Interviewer: The target is pyrroloquinoline quinone biosynthesis protein D from Methylacidiphilum: MEGAELKRVEIPDWICYERFENEMILLDPTTWNYYRLDSYGGVLWEKLSSLKGDVEALKRWVGEHFDGDPRQMQSDIDRFVKQLIESGLLLLPSDLDRVQCK

The starting nanobody, numbered sequentially rather than by an antibody scheme, is: QVQLQESGGGLVQPGGSLRLSCAASGFNFSDHRMSWVRQAPGKGLEVVSDINPKDGRTYYADSVRGRFTISRDNAKNTLYLQMNSLKPEDTAVYYCAKWEYGFLMSELKYRGPGTQVTVSS

Backbone model:
């Protein structure tokens, strides 16, 4: 499994979100795509947002607050973050640089 | 292919009722979480209600709790939304929605063309 170890990401300020029970609904108004994060995904999204996109800090926080295999939890975070980037819900710092240079 | 078709919308006075239906095909309806979502003029999409396929648990947005009831009939592959005590704020296009499951995240992949509900004097 090819995992991209991302240290920091950017959170687009145009992504709208709302809690729905223990889940979170996200809307990208530029594409009109809608996403549902399950309970754990919602926790990760909110914490990553409060950490201003610091993925390493998120991994440390999860290791401190959740029981489980630390390597699996870190891998899960990498997989989740990669999926969010592929969906346009998070941006790489290089993506912002490419937009500025283009 | 996944097909969703809403019906039952219309013009109704405040305090009135409507029942929306959504005919579904092209997937195993009984295995999938289904939602009603709406979009009011000039506003974004709001998830109104949700129904879990496994335990039948239902969820409602605060704006509709106590007034709307979601249900499903797996034998007919049909999702329903009973809307009572309608208010002008409920005016919107209502969509039946099916989510595509992913890792910790689902994407709204399919929805029908929608049915217009207008609540007006």
């Amino acid at each position: 499994m090819e995992g991209a170890e991302l240290k920091r990401v950017e959170i687009p300020d145009w992504i709208c979100y709302e809690r729905f029970e223990n889940e979170m609904i996200l809307l990208d108004p530029t594409t009109w795509n809608y996403y549902r994060l399950d309970s754990y995904g919602g926790v990760l999204w909110e914490k990553l947002s409060s950490l201003k996109g610091d993925v390493e800090a998120l991994k440390r926080w999860v290791g401190e607050h959740f029981d489980g295999d630390p390597r699996q939890m870190q891998s899960d975070i990498d997989r989740f973050v990669k999926q969010l980037i592929e969906s346009g819900l998070l941006l790489l710092p290089s993506d912002l640089d490419r937009v500025q240079c283009k | 292919q996944v097909q969703l078709q809403e019906s039952g919308g219309g013009l109704v006075q405040p305090g009135g009722s409507l029942r929306l239906s959504c005919a579904a095909s092209g997937f195993n309806f009984s295995d999938h979480r289904m939602s009603w979502v709406r979009q009011a003029p000039g506003k974004g999409l709001e998830v109104v209600s949700d129904i879990n396929p496994k335990d039948g648990r239902t969820y409602y947005a605060d704006s509709v709790r106590g007034r709307f009831t979601i249900s499903r009939d797996n034998a007919k592959n049909t999702l329903y939304l009973q809307m009572n005590s309608l208010k002008p704020e409920d005016t919107a296009v209502y969509y039946c929605a099916k989510w595509e499951y992913g890792f910790l995240m689902s994407e709204l992949k399919y929805r029908g063309p929608g049915t217009q509900v207008t609540v007006s004097s």

Designer: Every structure and effect on binding here is computed, not measured.

Interviewer: Does the binder's p.Trp99Leu mutant lose affinity?

Designer: No, predicted affinity is about preserved. In the binder's CDR3 loop, Trp99 rests against target Tyr34, Tyr35 and Arg36. Leucine reaches only Tyr34, but a new hydrogen bond from binder Asp50 to that tyrosine may compensate. The starting design remains the current lead.

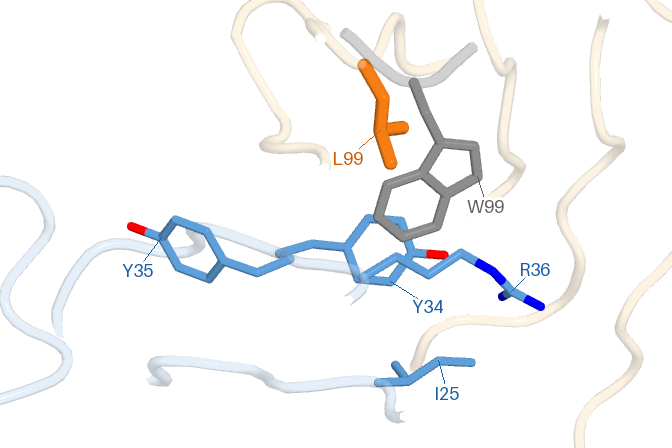
Binder p.Trp99Leu, with the old side chain gray, the new one orange, and target Ile25, Tyr34, Tyr35 and Arg36 blue. These views use one predicted model apiece and draw its polar contacts as dashes; the text follows the consensus of the predictions, so the two can differ.

Interviewer: Should I worry about p.Ser106Asp?

Designer: No, it seems to leave modelled binding alone. This CDR3 position hydrogen-bonds to target Arg36 backbone to backbone, and aspartate keeps that bond without adding a salt bridge. Serine stays.

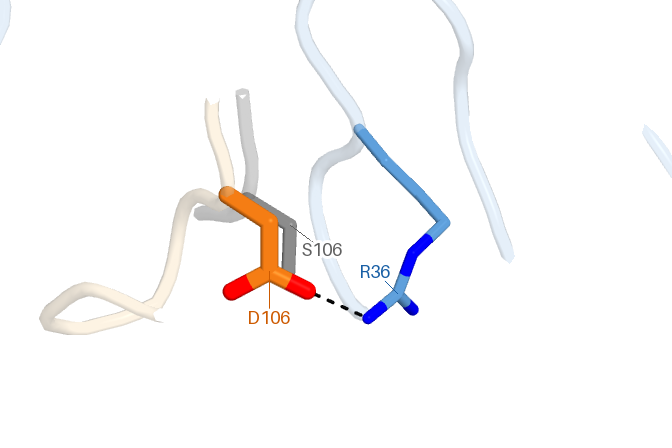
Binder p.Ser106Asp beside target Arg36.

Interviewer: Is p.Phe103Trp bad news for binding?

Designer: Yes, the prediction is very bad news. Phe103 in CDR3 lies against the target's helical Asp76, Arg79 and Phe80, with a backbone hydrogen bond to Gln83. Tryptophan yields no reliable bound arrangement, perhaps because its larger ring does not fit.

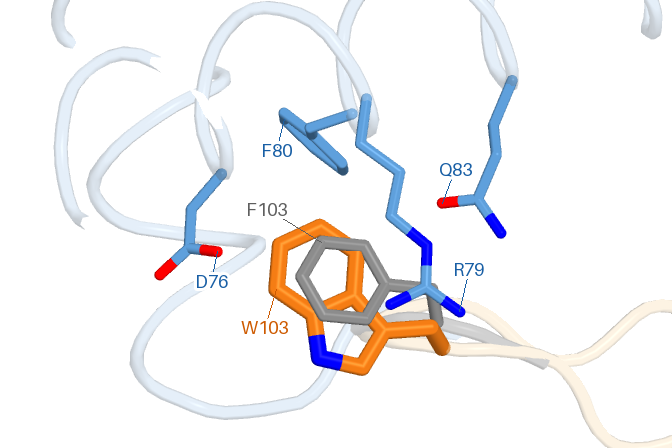
Binder p.Phe103Trp with target Asp76, Arg79, Phe80 and Gln83.

Interviewer: Is p.Phe103Asp an improvement?

Designer: No, a large predicted regression, and the binder cannot be placed with confidence. Aspartate removes the aromatic surface and would bring negative charge near target Asp76; either could be responsible.

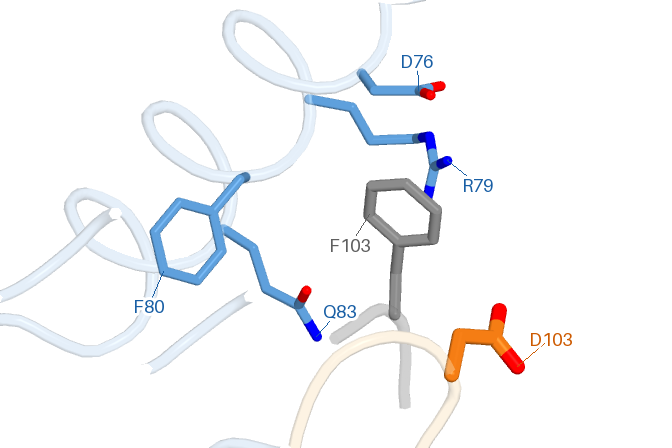
Binder p.Phe103Asp with target Asp76, Arg79, Phe80 and Gln83.

Interviewer: Is p.Leu104Asn stronger or weaker than the current lead?

Designer: Far weaker, as modelled. Leu104 in CDR3 pairs its backbone with target Asp38 and nestles among Asp38, Tyr40, Gly41 and Phe80. Asparagine gives no dependable complex, possibly because a small polar amide covers those aromatic rings poorly.

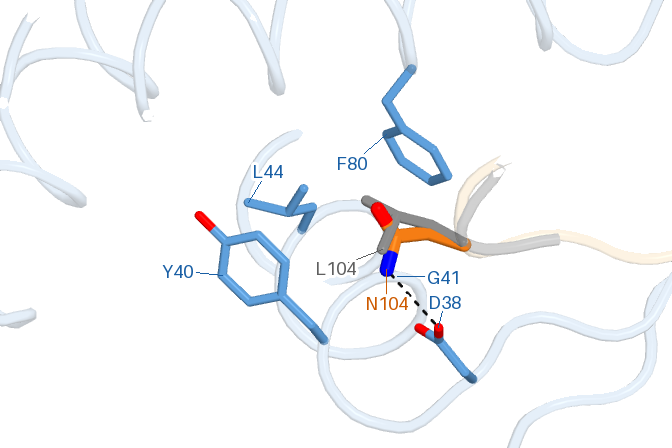
Binder p.Leu104Asn with target Asp38, Tyr40, Gly41 and Phe80.

Interviewer: Does combining p.Arg33Leu, p.Thr58Pro and p.Leu104Tyr lose affinity?

Designer: Yes, predicted affinity is lost. In CDR1, Leu33 removes a positive charge near target Arg36, but also most contact with it. CDR2 position 58 has no lasting contact either way. Binder Tyr104 keeps the backbone pairing, reaches target Leu44 and hydrogen-bonds to Asp76. Those additions do not explain the decline, and no single replacement can be blamed.

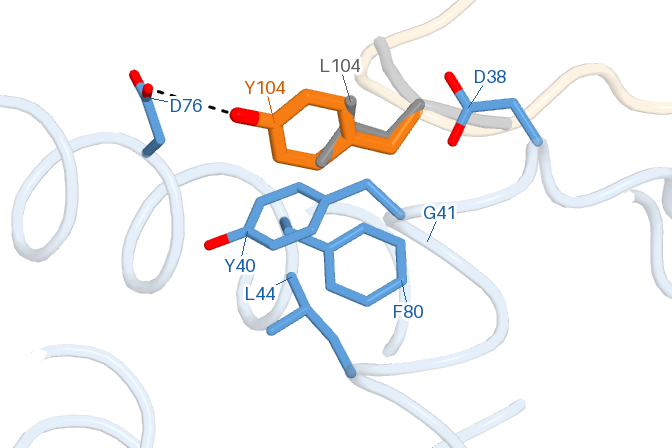
Binder p.Leu104Tyr with target Asp38, Tyr40, Leu44, Asp76 and Phe80.

Interviewer: Is p.Ser106Thr cause for worry?

Designer: Yes, binding is predicted to worsen sharply, with no trustworthy placement. Since aspartate is tolerated here, size alone seems an unlikely cause. Threonine branches next to the backbone, which may disturb the pairing with target Arg36.

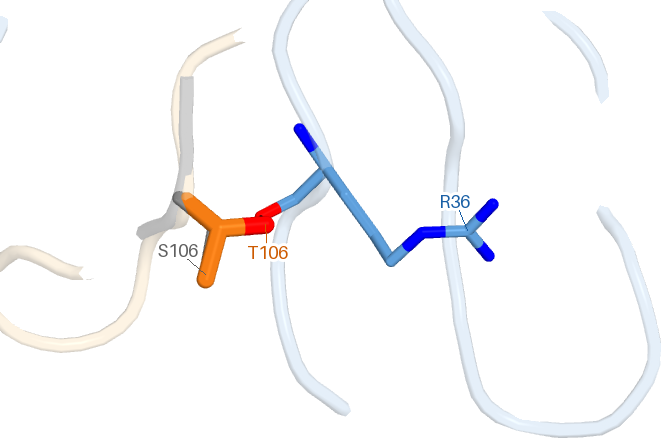
Binder p.Ser106Thr beside target Arg36.

Interviewer: Would p.Leu104Ile be bad news?

Designer: Yes, very bad news for predicted binding, and no convincing complex emerges. Isoleucine is as greasy as leucine, so shape is the likelier problem: its earlier branch may sit awkwardly by target Asp38 and Gly41, at least in this design.

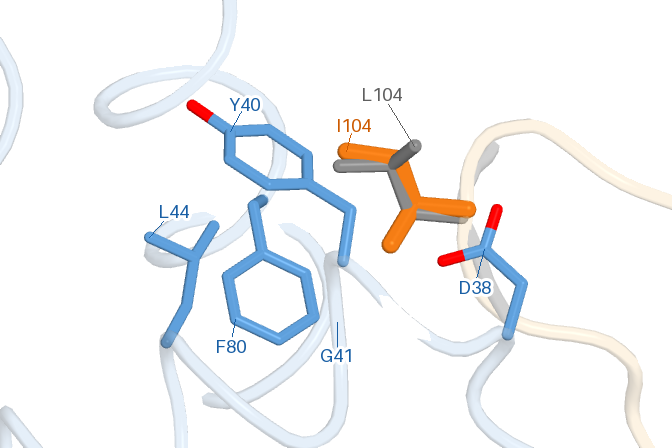
Binder p.Leu104Ile with target Asp38, Tyr40, Gly41 and Phe80.

Interviewer: Does p.Leu104His improve binding?

Designer: Yes, a predicted improvement, and it becomes the current lead. Histidine gives up target Gly41 but keeps the backbone pairing and the contacts with Asp38, Tyr40 and Phe80. It also hydrogen-bonds to Asp38 through its side chain. A polar ring plausibly suits a site that is both acidic and aromatic.

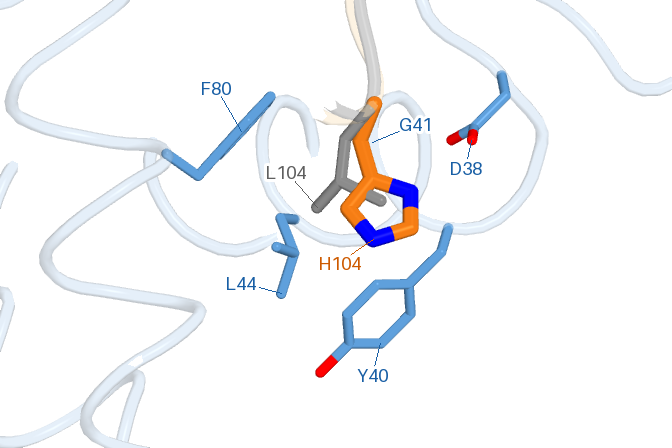
Binder p.Leu104His with target Asp38, Tyr40, Gly41 and Phe80.

Interviewer: On that new lead, is p.Trp99Leu stronger or weaker?

Designer: Weaker, by prediction. Leucine again loses target Tyr35 and Arg36 while binder Asp50 gains its bond to Tyr34. This time the binder's framework Leu45 also leaves target Tyr34, losing a backbone hydrogen bond, and meets Leu27 and Trp32 instead. That shift may explain why a previously neutral replacement now costs something.

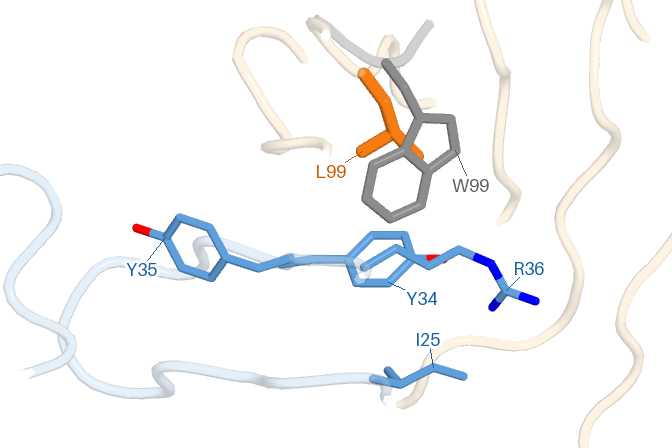
Binder p.Trp99Leu with target Ile25, Tyr34, Tyr35 and Arg36.

Interviewer: Does the mutant with p.Tyr59Lys, p.His104Ile and p.Leu108Met lose affinity?

Designer: No, it gains predicted affinity, and all three carry forward. In CDR2, Lys59 keeps tyrosine's contacts with target Phe20 and Glu21, adding a hydrogen bond to Asn22 and a salt bridge to Glu23. Binder Tyr60 gains a backbone bond to Glu21. In CDR3, Ile104 loses the side-chain bond to target Asp38, while Met108 keeps leucine's backbone pairing and contact with target Tyr34. Lysine's fit to the acidic patch looks helpful, but this mutant cannot isolate it.

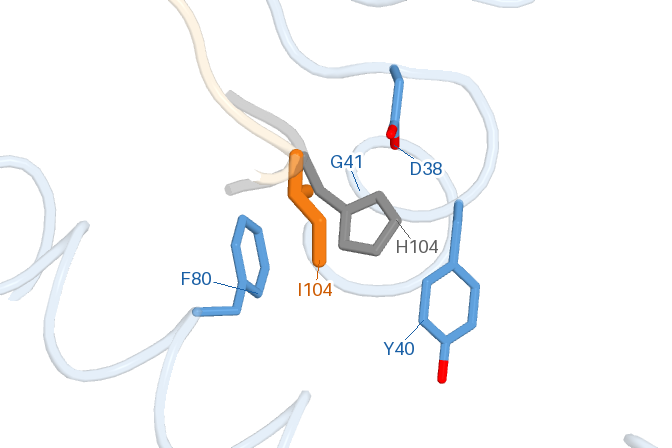
Binder p.His104Ile with target Asp38, Tyr40, Gly41 and Phe80.

Interviewer: Should I worry about p.Lys59Tyr, p.Met105Ile and p.Ser106Tyr together?

Designer: Yes, binding is predicted to worsen greatly, leaving the binder's position uncertain. In the current lead, Lys59 bridges to target Glu23, Met105 touches target Tyr35, Leu37, Gln83, Leu84 and Leu89, and Ser106 bonds to target Arg36 through backbone and side chain. Lost charge, new branching or added bulk could each contribute.

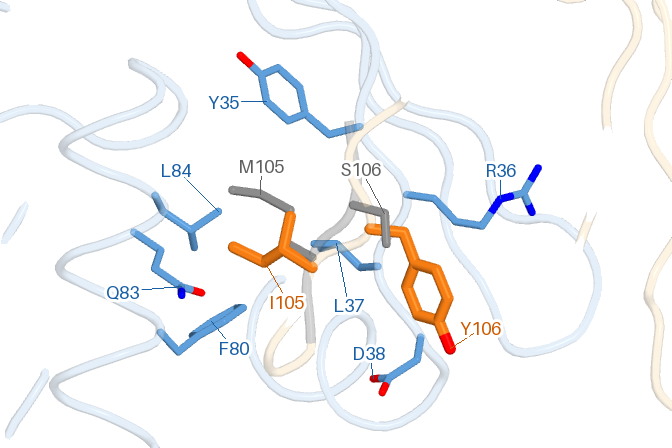
Binder p.Met105Ile and p.Ser106Tyr with target Tyr35, Arg36, Leu37, Gln83 and Leu84.

Interviewer: Is the combination of p.Lys59Tyr, p.Ile104His and p.Glu107Ser bad news?

Designer: Yes, it is bad news for computed binding. Binder His104 regains its bond to target Asp38, and Ser107, like glutamate, touches target Tyr35. But binder Tyr59 retains only target Phe20, binder Arg33 loses a salt bridge to Glu23, and framework Val47 moves from target Phe20 and Ile25 to Tyr34. Those losses may outweigh the regained bond.

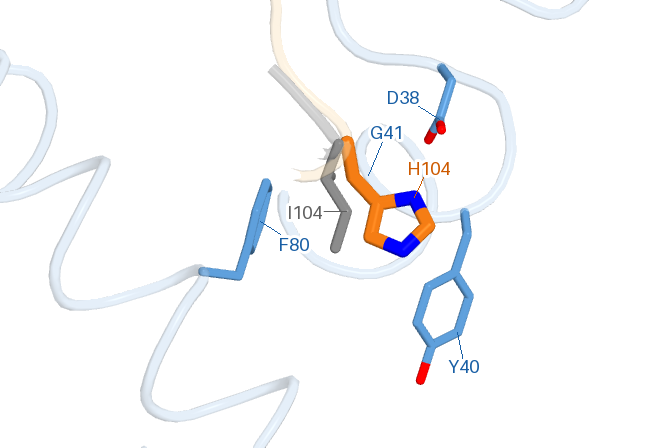
Binder p.Ile104His with target Asp38, Tyr40, Gly41 and Phe80.

Interviewer: Is p.Lys59Tyr alone an improvement?

Designer: No, a large predicted regression, with no credible docking. This isolates lysine, whose bonds to target Asn22 and Glu23 probably help the binder tolerate Ile104. It also fits the earlier poor showing of Ile104 alongside Tyr59.

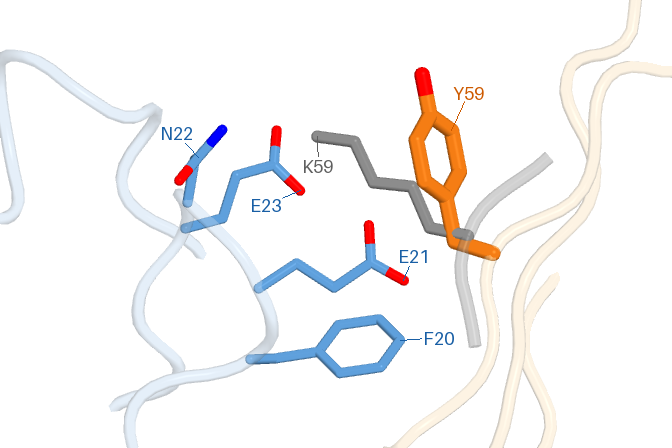
Binder p.Lys59Tyr with target Phe20, Glu21, Asn22 and Glu23.

Interviewer: Is p.Ile104His alone stronger or weaker than the current lead?

Designer: Stronger in the prediction, so it takes over. Histidine restores the side-chain bond to target Asp38, and binder Phe103 regains target Phe80. These gains apparently outweigh binder Met105 losing target Leu84 and Leu89, and binder Ser106 losing its side-chain bond to Arg36.

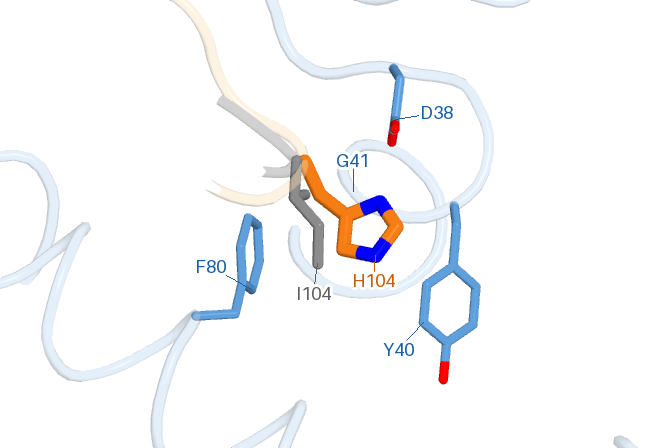
Binder p.Ile104His with target Asp38, Tyr40, Gly41 and Phe80.

Interviewer: Do p.Arg33Val, p.Asp50Gln and p.Lys59His together cost affinity?

Designer: Yes, much predicted affinity is lost. The salt bridges from binder Arg33 and Lys59 to target Glu23 vanish, and the one from binder Asp50 to target Arg36 becomes a hydrogen bond. Val33 and His59 only graze the target, and binder Tyr60 loses its bond to Glu21. Lost charge pairing is a likely cause, though each replacement's share is unknown.

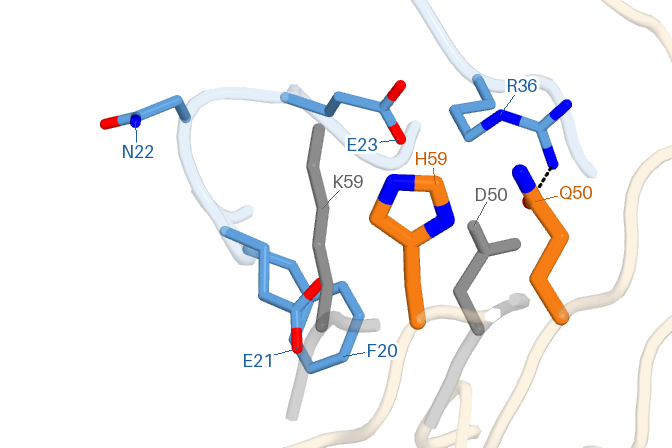
Binder p.Lys59His and p.Asp50Gln with target Phe20, Glu21, Asn22, Glu23 and Arg36.

Interviewer: Should p.Glu107Trp worry me?

Designer: Yes, binding is expected to worsen. At this CDR3 position both side chains lean on target Tyr35, and tryptophan finds no new partner. The contacts do not explain the drop.

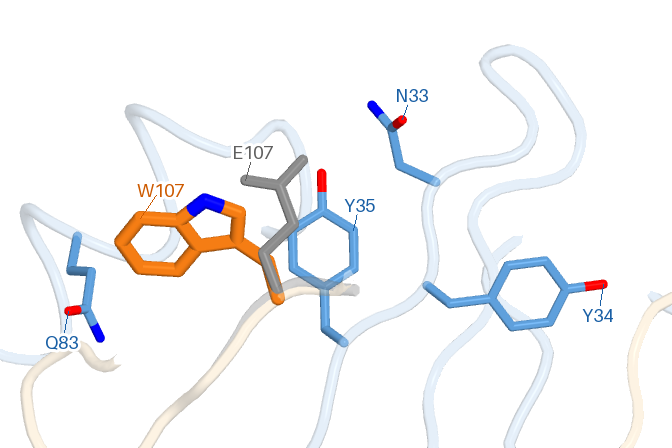
Binder p.Glu107Trp with target Asn33, Tyr34, Tyr35 and Gln83.

Interviewer: Which design is best overall?

Designer: The one carrying p.Tyr59Lys, p.Leu104His and p.Leu108Met. It has a confidently modelled interface and is predicted to bind far better than the start: QVQLQESGGGLVQPGGSLRLSCAASGFNFSDHRMSWVRQAPGKGLEVVSDINPKDGRTKYADSVRGRFTISRDNAKNTLYLQMNSLKPEDTAVYYCAKWEYGFHMSEMKYRGPGTQVTVSS

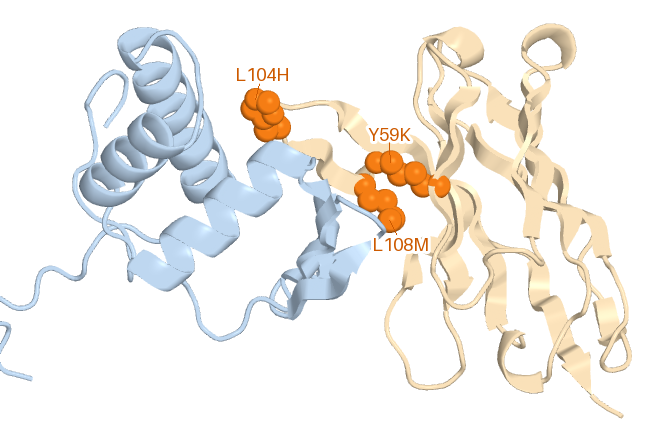
The whole final complex, with the target pale blue, the binder pale orange and side chains that differ from the start as orange spheres.

Interviewer: What does this target want from a binder?

Designer: The predictions favor a CDR3 whose backbone at 104, 106 and 108 pairs with target Asp38, Arg36 and Tyr34. Around that, they favor tryptophan at binder position 99, phenylalanine at 103 against the helix, and histidine at 104 for ring contact plus a hydrogen bond. Serine or aspartate suits 106. Binder Met105, Met108 and framework Leu45 and Val47 supply nonpolar contact, though none is tested alone.

They also favor complementary charges: binder Lys59 facing target Glu23 and, less certainly, binder Arg33 and Asp50 facing target Glu23 and Arg36. They disfavor tryptophan or aspartate at 103, asparagine at 104, threonine at 106 and tryptophan at 107, as well as isoleucine at 104, especially without Lys59.